Target, endoribonuclease YbeY from unclassified Candidatus Omnitrophota: MKIIIKNLQKKIPINPKRIKSAVLKALSSPHASLKYNKTIKEGRGEITFCFVNDKKIKSLNREFLHKNYSTDVLSFDFSTQGKEIFADVVISTDTAVRNATIYKTSSLYEVYLYVVHGTLHLLGYDDKTKEQRKIMDQKAKEILKYVITKD

Starting minibinder: MSRREEALAFIKRLLKEAVRRGVITPEQADNYYKSNAVILQLLNEEEGFKMYDRRVERARRLLEES

In silico complex, binder last:
């Protein structure tokens, strides 16, 4: 699995090694790996994470708006029918700053949360209902515990 | 036509053929098109077209496998 990181903002320091660690932990989830197990084992596929400001993500939303799970993260999944994960995930760091204030967390925690949520969504987790969001949130928090405690 | 517009038109033709052959769904083709448009919009020209070229090669391999 190739994980590409494009940092196009300066508000939050992005650590590529920590982002990749969070993504790899999410990809190793037993339930999620059933859908793409061959791709993960063979090291095939590519996910690009772009970290941008609100101006950029709003411009993309306006042009390409689809029903994504939030405006703070846009994903463009172009995976082939269960064979390879190929996707772009665009994350707004301005939204991470605002949500950190609202939820009394850190901006960096919010960024990792968006990375993990974006990855889980690519693996087939859904967030259309309250129960689905609760399940996805629980899984994301488990993954973040691993990433944070490893530091 | 601009370089970006020509590039997007080209990959769109490849993706239409992939849909016609049943290799990918129309939704997958639409996402692939949008992904390339996003990359060419967000990245500088050199990085954007480097990624675009790799993705064109991926699209060609999809057609060869059909």

All structures and binding outcomes here were computed predictions, not measurements.

## Candidate 1

Summary line: N31→R with Y32→A, in binder helix 2, and predicted binding to the target. Direction: none. Arginine kept the hydrogen bond to the backbone of target D77 but no longer lay against F78, which alanine at 32 still reached. Binder R58 gained a hydrogen bond to the target's F78 backbone, and binder R61 a salt bridge to target E84. Gains and losses may have cancelled, and the starting design remained the parent.

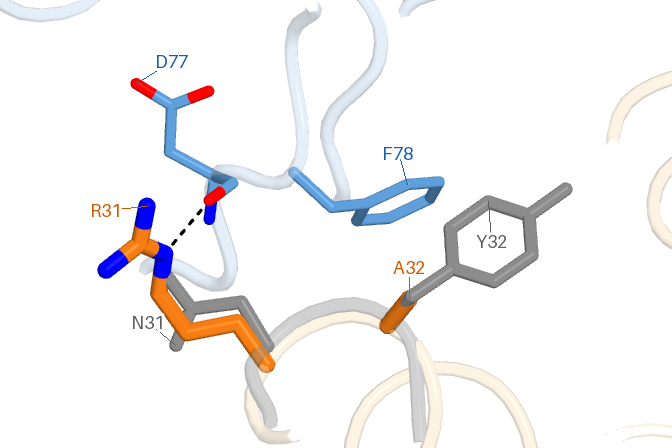
N31→R and Y32→A, with old side chains gray, new ones orange, and target D77 and F78 blue. The close-ups each come from a single predicted structure, whose polar contacts are dashed; the text goes by what most predictions agree on, which may be fewer bonds.

## Candidate 2

If M51→F were made in binder helix 3, predicted binding would probably be untouched. Methionine had rested on target T48, and the larger ring also reached I4 and K6 on the target's strands. Covering more surface brought no clear advantage, so the swap was dropped.

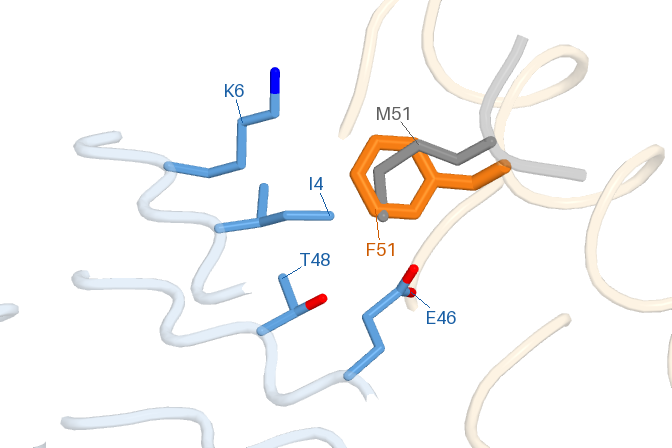
M51→F beside target I4, K6, E46 and T48.

## Candidate 3

As for L62→F, in helix 3, the binder was predicted to bind about as well as before. Leucine had no lasting contact with the target, and phenylalanine only grazed its loop residue T80, probably too lightly to matter. The parent stood.

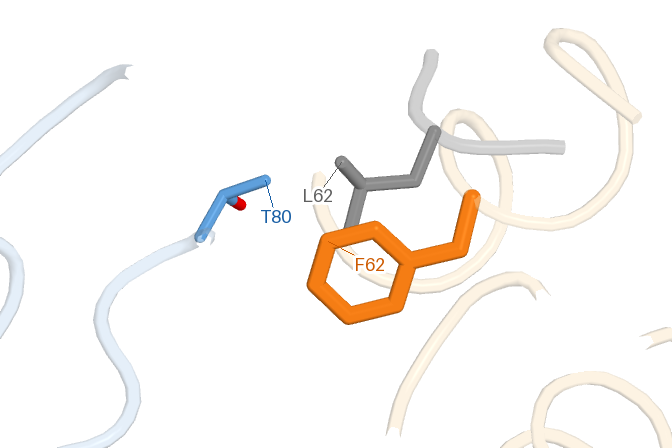
L62→F with target T80.

## Candidate 4

For R55→H, in binder helix 3, the direction of predicted binding was downward. Arginine had formed salt bridges with E46 and D88 on the target's strands. Histidine, shorter and mostly uncharged, offered instead a hydrogen bond to D88 and contact with target F78. That appeared a poor trade at this acidic patch, and arginine stayed.

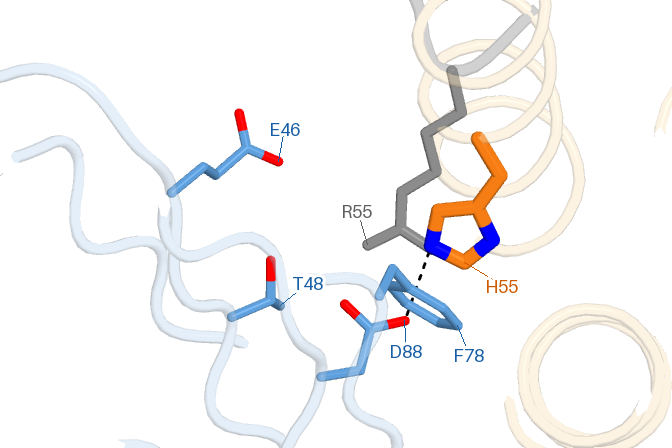
R55→H among target E46, T48, F78 and D88.

## Candidate 5

With S35→G made in binder helix 2, binding was predicted to improve. Serine had touched target F78 and hydrogen-bonded to D88, whereas glycine only brushed F76 and D88, so the contacts did not explain the gain. Glycine usually costs a helix some stability, but removing the side chain may have relieved crowding here. This candidate became the parent.

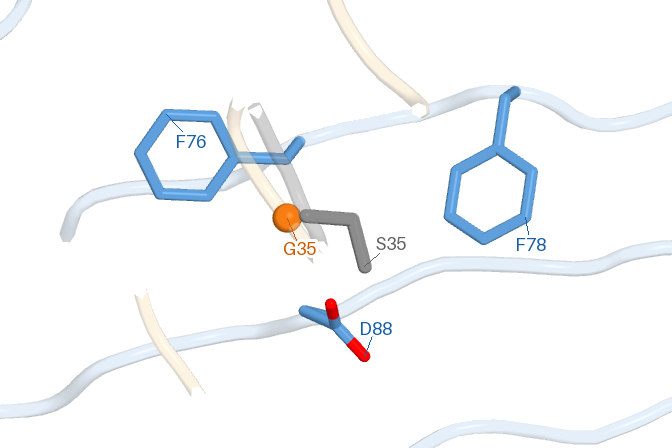
S35→G facing target F76, F78 and D88.

## Candidate 6

As for R54→G, in helix 3, the binder ended up with much the same modelled binding. Arginine had paired with target E46 while sitting near the like charge of target K2. Glycine removed both the attraction and the repulsion, which may have balanced out. The swap was not kept.

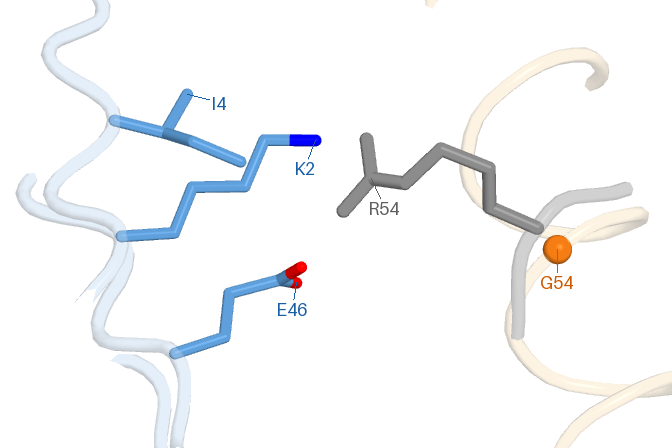
R54→G with target K2, I4 and E46.

## Candidate 7

Summary line: L43→Q, in the binder loop after helix 2, and predicted binding. Direction: downward. Leucine had nestled against target K6 and L8, but glutamine held only K6. Losing the hydrophobic contact between the two leucines was the likely cost, and the parent was retained.

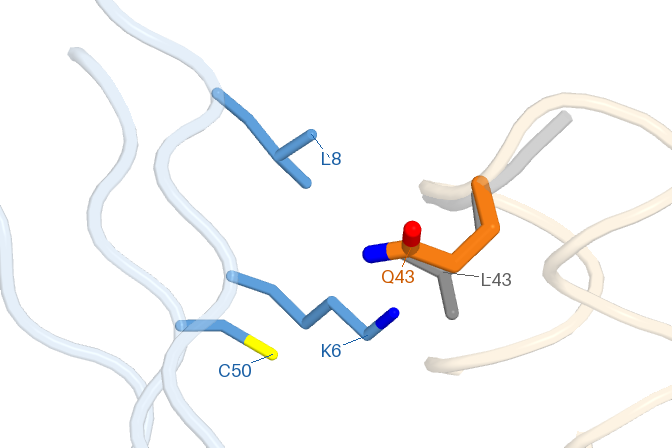
L43→Q beside target K6, L8 and C50.

## Candidate 8

If G35→Y in helix 2 and R58→L in helix 3 were made together, predicted binding would be severely compromised. Tyrosine pressed a bulky ring against target D88, which glycine had scarcely met. Leucine kept arginine's contact with target F86 but lost its hydrogen bond to T80 and salt bridge to E84.

Elsewhere, binder N31 lost its bond to the target's D77 backbone and binder L42 left target V52, though binder L62 reached target F78. Crowding at 35, lost polar contacts at 58, or both could have been responsible. Neither swap went forward.

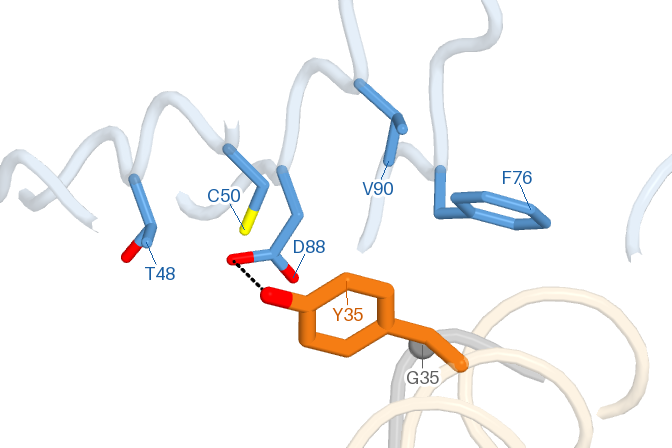
G35→Y among target T48, C50, F76, D88 and V90.

## Candidate 9

As for N31→Y, in helix 2, the binder ended up binding worse in the prediction. Tyrosine preserved asparagine's packing against target F76 and D77 and its bond to the D77 backbone, and added another to the S75 backbone.

Contacts shifted along the helix, however. Binder V38, I39 and Q41 gained packing, while binder Q28 lost its bond to target S79 and binder K34 came away from target F64 and F76. Accommodating the ring may have cost more than it returned. The parent kept asparagine.

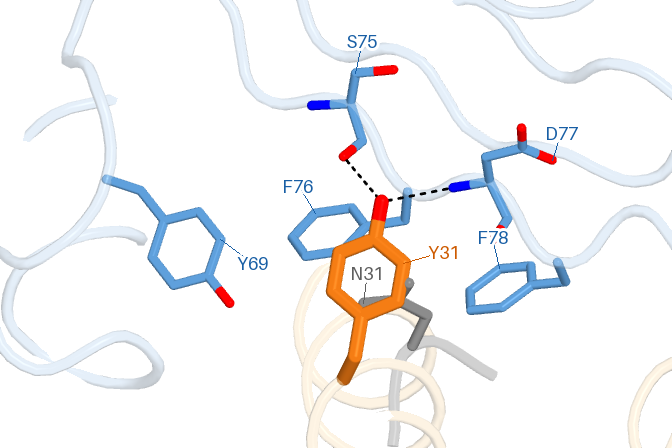
N31→Y with target Y69, S75, F76, D77 and F78.

## Candidate 10

For E65→N, near the end of binder helix 3, predicted binding moved in neither direction. Glutamate had only skimmed target K83, and asparagine found no steady partner, while binder Y32 picked up target F86. The opposite charges had probably met too loosely to contribute much. The parent was unchanged.

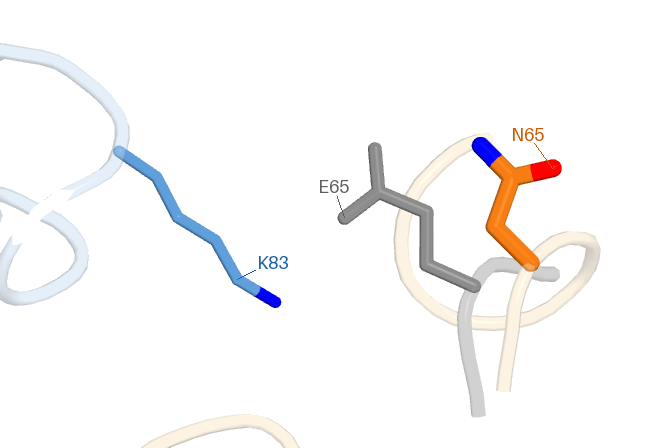
E65→N with target K83.

## Candidate 11

With L42→R made in binder helix 2, binding was predicted to be badly compromised. Leucine had sat in a largely hydrophobic patch formed by target L8, C50, V52, K56 and L60. With arginine, the binder could not be placed reliably, so there were no new contacts to interpret. The patch plausibly could not accommodate a long, charged side chain, and leucine stayed.

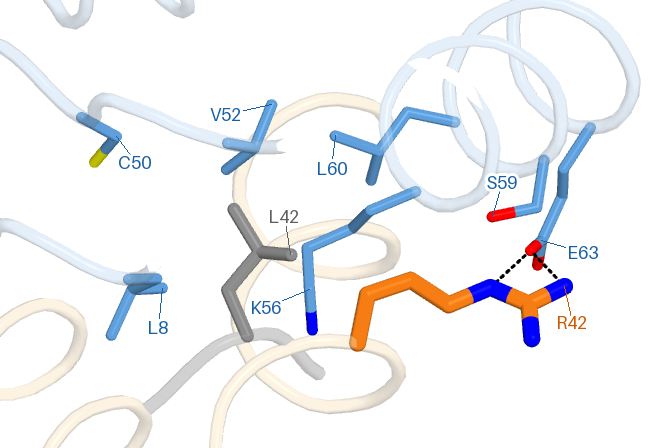
L42→R with target L8, C50, V52, K56, S59, L60 and E63.

## Candidate 12

As for Q28→R, in helix 2, the binder ended up with better predicted binding. Arginine retained glutamine's hydrogen bond to the backbone of target S79, lay along D77 and F78, and formed a salt bridge with D77. Its reach and positive charge seemed well suited to that acidic side chain. Binder R58 also gained a bond to the target's F78 backbone, and binder L62 settled against target T80. This became the parent.

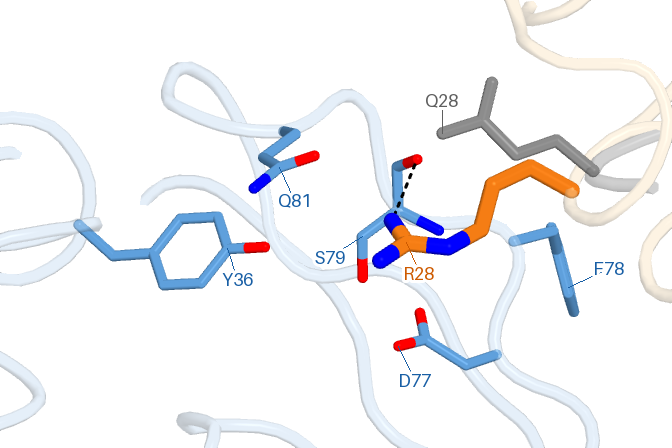
Q28→R beside target Y36, D77, F78, S79 and Q81.

## Candidate 13

Summary line: N31→D with N36→T, in binder helix 2, and predicted binding. Direction: upward. Aspartate, close to asparagine in size, kept the contacts with target F76 and D77 and added a hydrogen bond to the target's loop residue H66. Threonine lightly touched target D88, where asparagine at 36 had made no stable contact. Neither swap was tried alone, so the credit could not be divided. Both passed into the new parent.

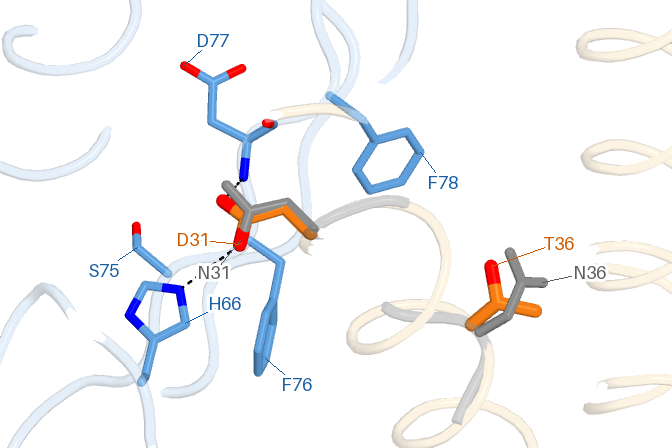
N31→D and N36→T with target H66, S75, F76, D77 and F78.

## Candidate 14

If Q41→K were made in binder helix 2, modelled binding would probably stay level. Glutamine had brushed target S59, L60, E63 and F64. Lysine leaned on L60 and formed a salt bridge with E63, while binder D31 lost its bond to target H66. Salt bridges compete with water, which may have limited the benefit. The swap was set aside.

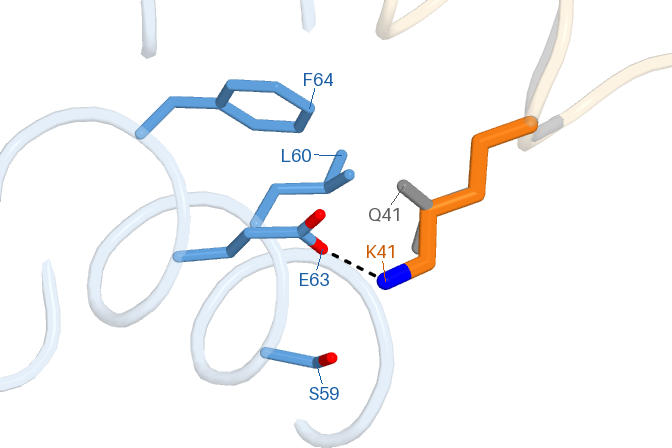
Q41→K facing target S59, L60, E63 and F64.

## Candidate 15

As for R55→K, in helix 3, the binder was expected to bind worse. Lysine preserved the salt bridge to target D88. Binder M51 and R54 gained contact with target I4 and K2 respectively, but binder D31 and L62 lost target H66 and T80. Taken with the histidine result, this suggested that arginine's reach and broad hydrogen-bonding tip mattered beyond charge alone. The parent kept R55.

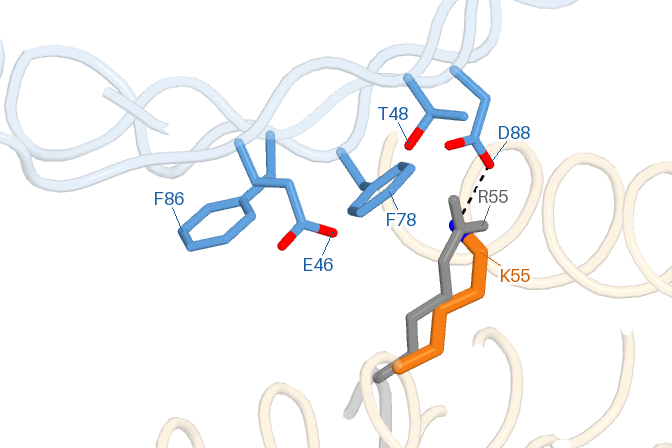
R55→K among target E46, T48, F78, F86 and D88.

## Candidate 16

Summary line: E47→S, in binder helix 3, and computed binding. Direction: none. Glutamate had formed a salt bridge with target K6 in the starting design but hardly reached it in this parent, so there was probably little to lose when serine let go. Binder D31 also lost its bond to target H66, without evident cost. The parent stood.

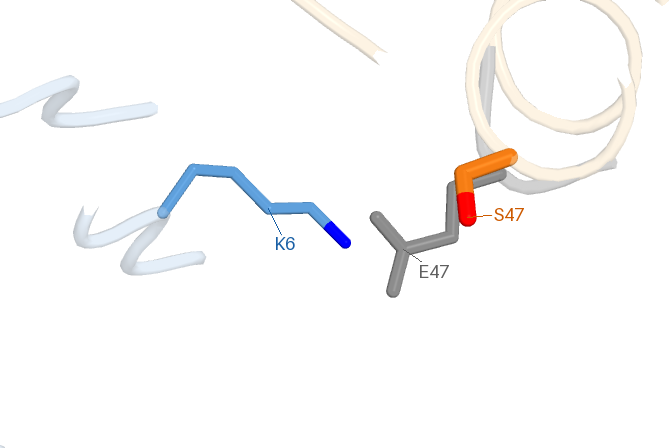
E47→S with target K6.

## Candidate 17

With Q41→R in binder helix 2 and L43→Q in the following loop, binding was predicted to be essentially untouched. Arginine replaced glancing contacts with a salt bridge to target E63. Glutamine at 43 again lost target L8, but this time hydrogen-bonded to K6 as well as resting against it. Binder D31 lost its bond to target H66.

L43→Q alone had hurt an earlier parent, so the new polar contacts may have compensated, although the differing parents left that uncertain. The pair was not adopted.

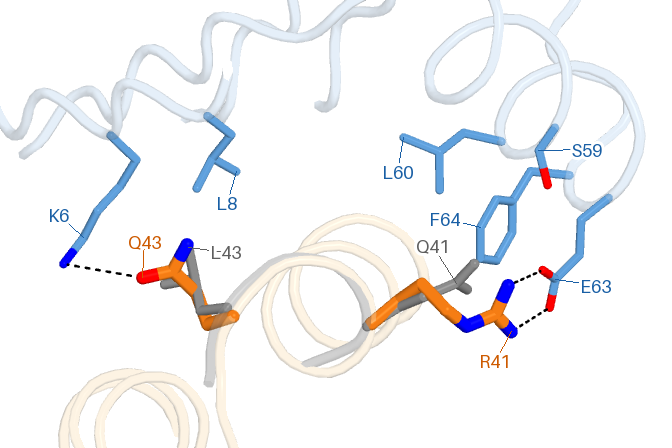
Q41→R and L43→Q with target K6, L8, S59, L60, E63 and F64.

## Final design

The best design was candidate 13, carrying Q28→R, N31→D, S35→G and N36→T. Its predicted binding was far better than that of the starting design, and its interface was modelled with confidence.

Final sequence: MSRREEALAFIKRLLKEAVRRGVITPERADDYYKGTAVILQLLNEEEGFKMYDRRVERARRLLEES

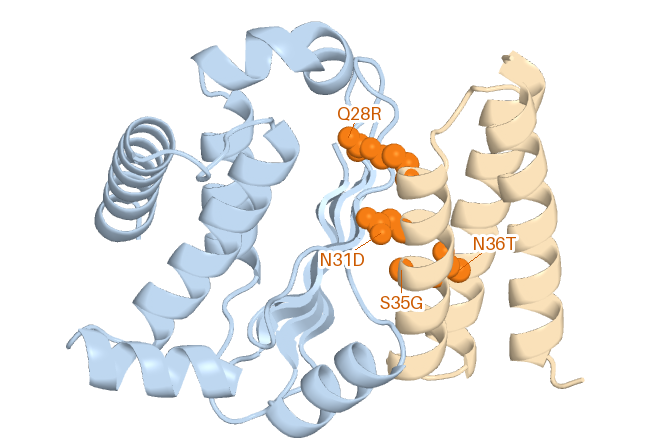
The final complex, with the target pale blue, the binder pale orange, and side chains that differ from the start as orange spheres.

## What the predictions favored

The predictions favored a hydrophobic face along binder helix 2 and the following loop: V38 against target L60, F64 and F76, L42 in the patch around target C50 and V52, and L43 against target L8. Earlier in that helix, they preferred arginine at 28 to pair with target D77, and glycine at 35. A compact polar residue suited 31, with aspartate doing best in company with T36, though its bond to target H66 appeared dispensable.

On helix 3, they favored arginine at 55 facing target D88. Binder R58 also engaged target F78, E84 and F86, but was never varied alone. The single swaps tried at binder positions 41, 47, 51, 54, 62 and 65 made little difference. The predictions weighed most heavily against arginine at 42 and the pairing of Y35 with L58, and also against tyrosine at 31, histidine or lysine at 55, and glutamine at 43 on its own.